User: The target is the CRISPR type III-B/RAMP module-associated protein Cmr5 from Phaeodactylibacter. Its largely helical site mixes greasy side chains with polar groups and lysines. How can a minibinder cover the greasy parts without stranding the polar ones?

Target: MIGFKSIADERLDFALERVQEVIKAAELGKGDKEDPRLKLTPQKRKEEKLTPSELAKNYHQYIKSFGMLVLNSGLVAALLFAQGKANKGDKKAEAYNLIIEHLTKWLRCSGYLEKVDDECENIQNVQDREKEAQKAKNSIQQLYSKNSPHIRQATREALAFLQDLKRVADARLQKPEKTGNDGK

Starting binder: DDDDDDDDDVDDLTAVIDKLSKKASKHDSDPEKIMEELQKALADLDMEDVLKISSALKKFLDAVMHQ

Structure prediction before any mutation:
């Protein structure tokens, strides 16, 4: 690490990269949709079920409320809810997958959960989607064994991170190009 | 009258929490399985419904995780 950063600066940088992941995922789906020369495959048909603007919209919408869920119901309850939603495999599920992956990864990288490999050395690194989902699930299970003071500390950090995520999402996902507003 | 769908979902989750509390009281209970069952029950709710039972849910999880 070159130079000193506060934990608040690192958290904001991490949130910026996580919202960039959402934008990238939205662009990949959009690209497949806008190239009529590509042959239809079963994989492309699956990708067309979830429109790019819908992923970004859902992630943004759920992030706006997720902090309140953590505050009122507790960190573990909020994560179990999101994991349950993610496991349904419907069009809402991927946004919840990203939320739990982003939050649990920050808790690992900020020292409240066990790190996995060197994932925190370059915050731009993202493994494949299945590995990221499994790490998030393992992190949620790890919380079951933590004591109350640890959960309280992790919850405060989670709330701070969700506030940064909401702020970044408001700035970057609340945007001028409205792919879902194409004149319908 | 206010929102029949919301009332039905909350009553269903309250019943699930009661059932899971009984399972968690057993000597050979498996906390990870209890959490998995709760996760499945929560999946059918939206955030607003979970917030309506947040106090009961928090108390339940506190009890299970401190056993």

Reply: It has to pair nonpolar packing with hydrogen bonds, here mainly from its second and third helices. Every structure and outcome below is computed, not measured.

User: Does the binder's Gln39→Ser variant bind more or less avidly than the start?

Reply: More avidly, by prediction. In helix 2, Gln39 lies against target Leu80, Gln83 and Gly84. Serine keeps the Leu80 contact and hydrogen-bonds to the backbone of Leu80 and Gly84, while binder Met35 also reaches Leu80. A short hydroxyl-bearing side chain seems to suit this close approach. This becomes the working design.

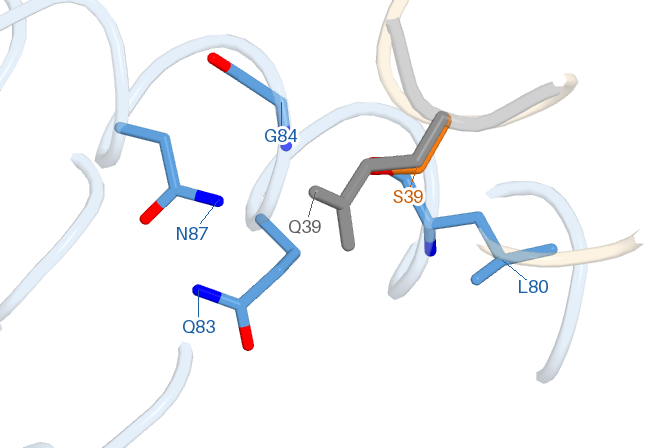
Gln39→Ser near target Leu80, Gln83 and Gly84, with the old side chain gray, the new one orange and target residues blue. Dashes in these pictures mark polar contacts in a single prediction; a bond that most other predictions lack is treated as absent in the text.

User: Should I worry about Asp46→Thr?

Reply: No, predicted binding stays about the same. This loop aspartate only grazes target Phe81 and Lys85, and threonine grazes Phe81, so little seems to depend on the charge. The mutation is not kept.

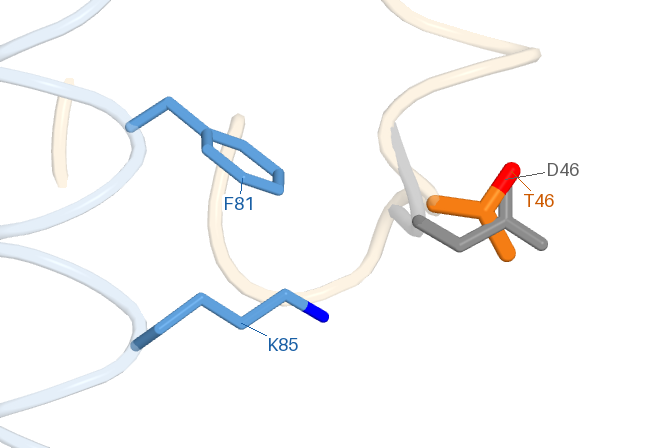
Asp46→Thr near target Phe81 and Lys85.

User: Do Leu51→Met, Ile53→Val and His66→Ser together strengthen binding?

Reply: Yes, stronger binding is predicted. In helix 3, Met51 covers target Met68, Leu69 and Asn72 as leucine did, and binder Lys58 gains a hydrogen bond to the Asn72 backbone. Positions 53 and 66 have no steady contact just before or after. Flexible methionine may settle better, but no mutation can be credited alone. All three join the working design.

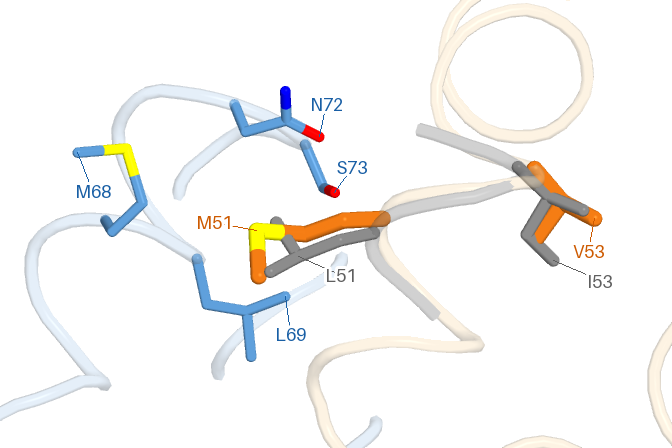
Leu51→Met and Ile53→Val near target Met68, Leu69, Asn72 and Ser73.

User: Do Ala15→Gly, Ile34→Ala and Ser66→Ala make the association less stable?

Reply: Yes, in the model, so they are dropped. None of these positions steadily touches the target, leaving contacts no explanation to offer. Glycine in helix 1 or a smaller side chain in helix 2 might loosen the binder's own fold.

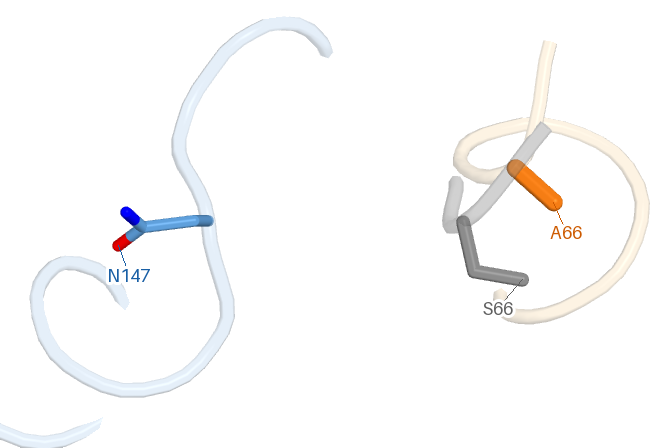
Ser66→Ala near target Asn147.

User: Does Met65→Arg bind more or less avidly?

Reply: Less avidly, the prediction says. Near the end of helix 3, Met65 rests on target Val76 and Tyr144, whereas arginine keeps only Tyr144. A charged tip is probably a poor cover for this nonpolar patch. Methionine stays.

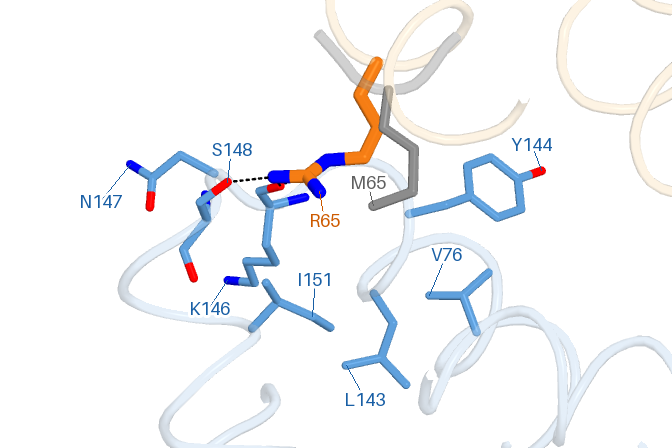
Met65→Arg near target Val76 and Tyr144.

User: Could Ala43→Gly, Ser54→Thr and Met65→Arg harm binding?

Reply: Yes, predicted binding is far worse. Gly43 keeps the backbone hydrogen bond to target Lys85 but loses alanine's packing on Gly84 and Lys88. Thr54 hydrogen-bonds to target Ser73 and the Asn72 backbone, without serine's packing on them. Arg65 leaves Val76 and Tyr144, and binder Lys58 and Leu61 lose contacts too, suggesting that helix 3 sits less snugly. None is kept.

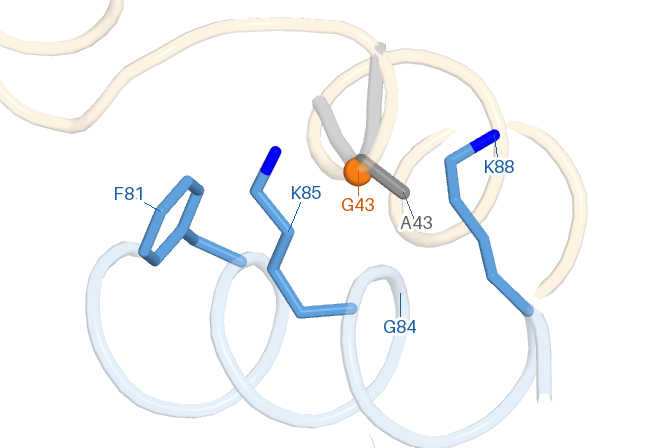
Ala43→Gly near target Gly84, Lys85 and Lys88.

User: Does Asp46→Thr strengthen the current working design?

Reply: No, modelled binding roughly matches it. Either residue merely brushes target Phe81, and aspartate stays.

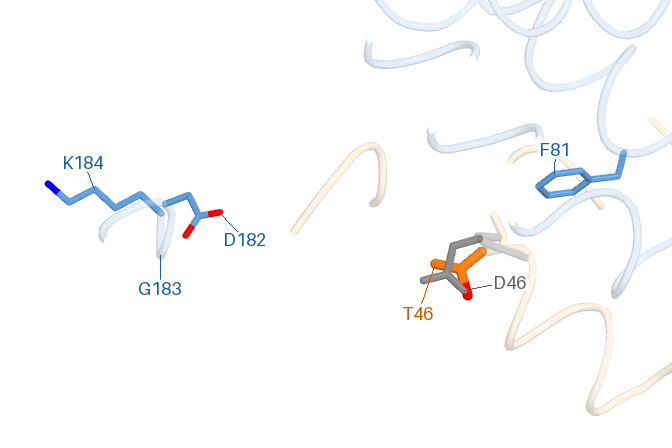
Asp46→Thr near target Phe81.

User: Do Asp46→Thr, Ser54→Thr and Met65→Arg together destabilize the association?

Reply: Yes, greatly, by prediction. Thr46 still just brushes target Phe81. Thr54 trades serine's packing and its Asn72 hydrogen bond for a bond to target Ser73. Arg65 bonds to the target's Leu143 backbone instead of covering Val76 and Tyr144, and binder Lys58 and Leu61 again lose contacts. Both large drops so far share Thr54 and Arg65, which casts suspicion on that pair. The working design stands.

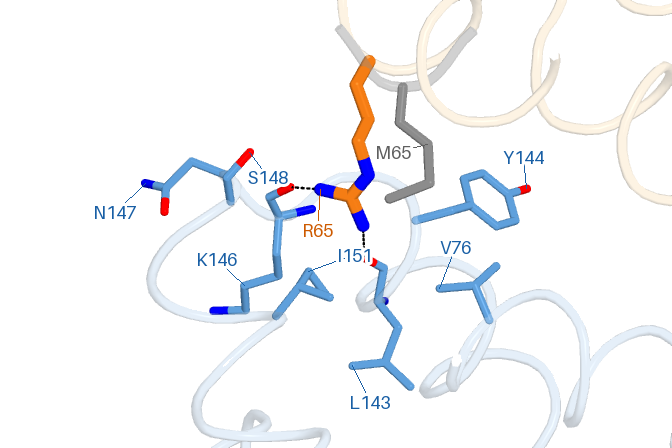
Met65→Arg near target Val76, Leu143 and Tyr144.

User: With Lys23→Met, Ala43→Gly and Leu61→Phe, is binding more or less avid?

Reply: Less avid, as computed, and the variant is set aside. Position 23 has no steady contact either way. Gly43 again loses target Gly84 and Lys88, while Phe61 covers Val76 and Ala77 as leucine does. Binder Ser54 and Lys58 slip off target Ser73, and Lys58 loses its bond to Asn72. The missing methyl or the bulkier ring could be responsible.

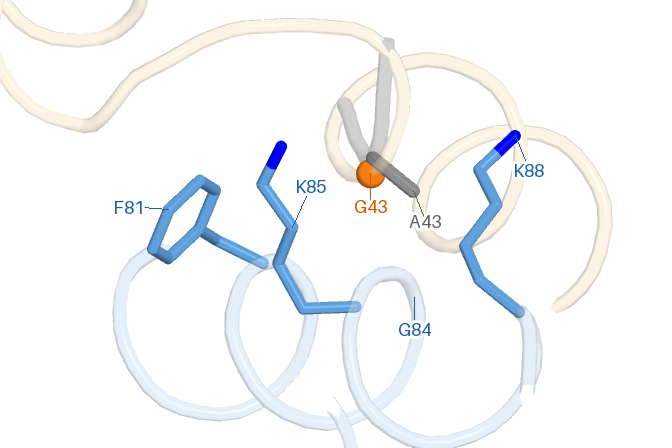
Ala43→Gly near target Gly84, Lys85 and Lys88.

User: Is Ser54→Thr on its own a worry?

Reply: Yes, binding is predicted to worsen. Serine hydrogen-bonds to target Asn72 and nestles against Asn72 and Ser73, while threonine only bonds to Ser73. Its extra methyl probably crowds a tight spot, so serine stays.

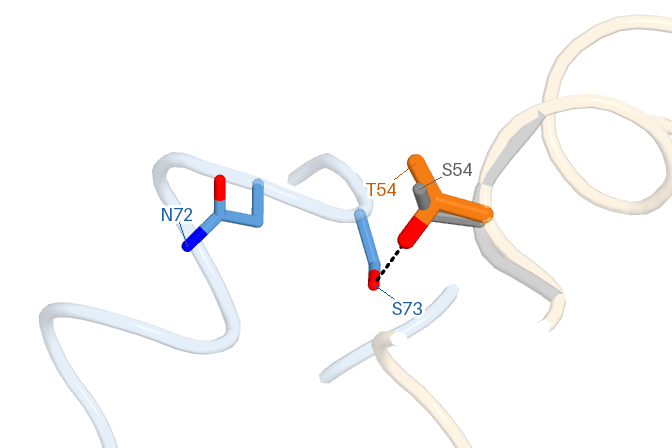
Ser54→Thr near target Asn72 and Ser73.

User: Does Met47→Ala give stronger binding?

Reply: No, predicted binding is about equal. Early in helix 3, Met47 touches target Tyr62, Ser65, Phe66, Leu69, Phe81 and Tyr96. Alanine keeps only Phe81, while binder Ala43 adds packing on target Lys85. The contacts do not explain why so much can be lost so cheaply. Methionine remains.

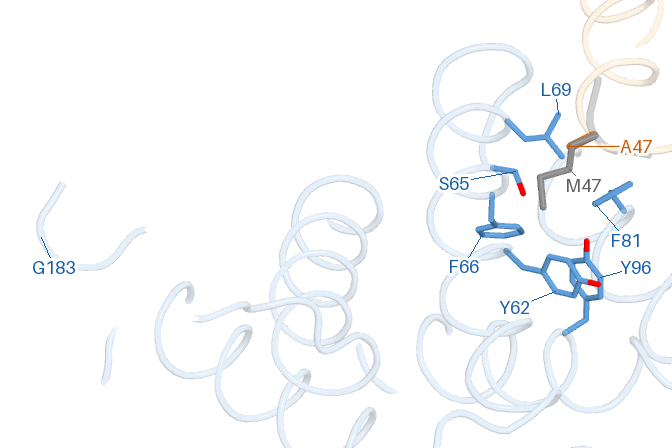
Met47→Ala near target Tyr62, Phe66, Leu69, Phe81 and Tyr96.

User: Does Asp4→Glu make the association less stable?

Reply: No, computed stability is about the same. The mutation preserves the charge in the binder's acidic tail, and neither residue steadily touches the target. It is not adopted.

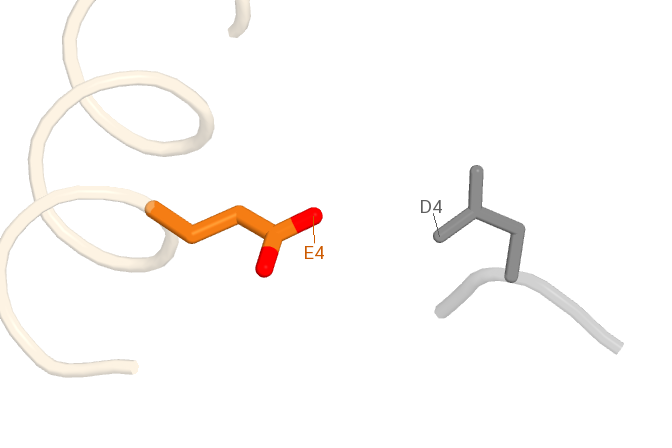
Asp4→Glu, with the old binder laid onto the new pose and no target residue close enough to draw.

User: Is the Leu45→Met variant more or less avid?

Reply: About equally avid, by prediction. This loop position hydrogen-bonds to target Lys85 through its backbone, which either residue can do. Leucine stays.

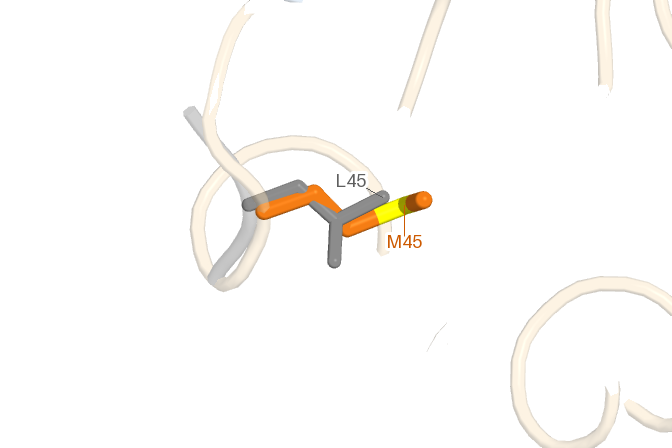
Leu45→Met, with no target residue close enough to draw.

User: Might Ser66→Thr hurt binding?

Reply: No, it seems to leave predicted binding alone. Serine has no steady contact at this end of helix 3, and threonine only skims target Asn147. Serine is retained.

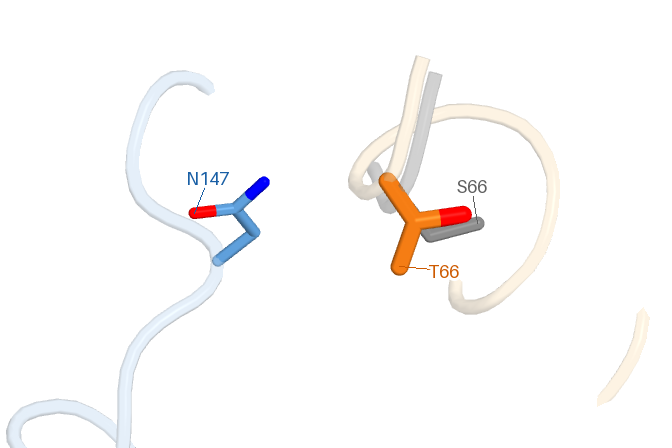
Ser66→Thr near target Asn147.

User: Do Pro31→Ser, Leu42→Pro and Leu61→Phe bring stronger binding?

Reply: No, predicted binding is far weaker. In the working design, Pro31 grazes target Tyr144, Leu42 covers Leu80 and Phe81, and Leu61 covers Val76 and Ala77. The variant cannot be placed reliably, so its contacts are unknown. Proline lacks the backbone NH that a helix needs, making position 42 in helix 2 a plausible but unproven culprit. All three are discarded.

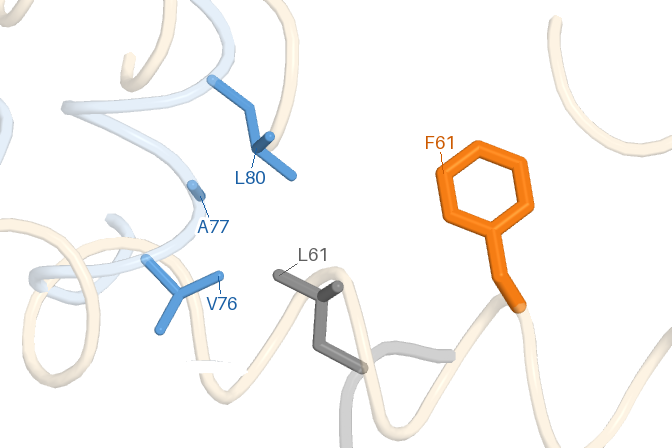
Leu61→Phe near target Val76, Ala77 and Leu80, with the variant laid onto the earlier design's pose.

User: Do Asp44→Tyr, Ser54→Gln and Met65→Val lower the stability of the complex?

Reply: Yes, modelled stability falls. Tyr44 gives up aspartate's salt bridge to target Lys88. Gln54 loses the Asn72 hydrogen bond and hardly meets Asn72 or Ser73. The shorter Val65 touches target Ser148 and Ile151 instead of Val76 and Tyr144, and binder Met51 comes away from Met68 and Leu69. Any of these could contribute, and none of the mutations is kept.

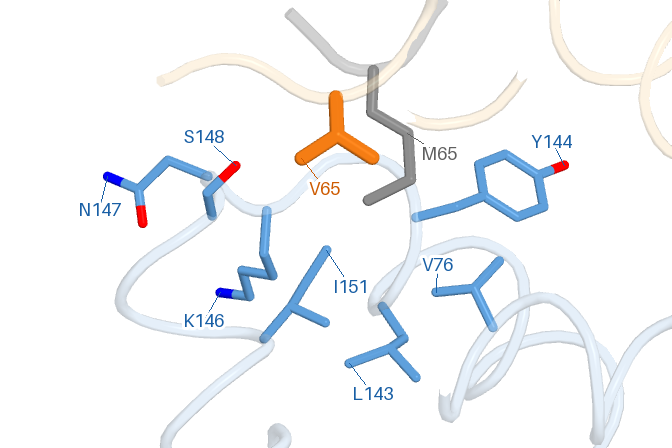
Met65→Val near target Val76, Tyr144, Ser148 and Ile151.

User: Which design is best overall, and what does this target want?

Reply: The best carries Gln39→Ser, Leu51→Met, Ile53→Val and His66→Ser. It is predicted to bind better than the start, with a confidently modelled interface.

Final binder: DDDDDDDDDVDDLTAVIDKLSKKASKHDSDPEKIMEELSKALADLDMEDVMKVSSALKKFLDAVMSQ

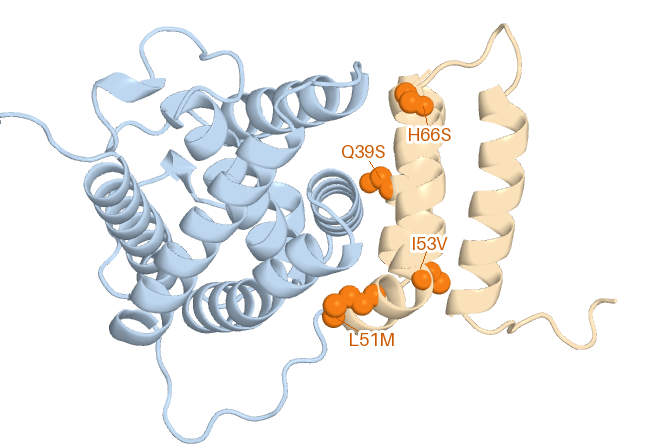
The whole final complex, with the target pale blue, the binder pale orange and side chains that differ from the start as orange spheres.

The predictions favor serines where the binder comes close: Ser39 against the target's backbone at Leu80 and Gly84, and Ser54 against Asn72 and Ser73. They also favor nonpolar Met65 over target Val76 and Tyr144. Single mutations support each of these choices.

With less direct support, they favor keeping the binder's nonpolar face: Met35 and Leu42 on target Leu80, Val50 and Met51 on Leu69, Leu61 on Val76 and Ala77, and Ala43 on Gly84. Binder Asp44 pairs with target Lys88, and binder Lys58 bonds to the Asn72 backbone. Binder positions 4, 45, 46 and 66, and even the well-packed 47, tolerate the single substitutions tried.

The predictions argue against enlarging Ser54 or putting arginine at 65, especially together. On the evidence of combined mutations only, they also discourage glycine or proline within the helices and phenylalanine at 61.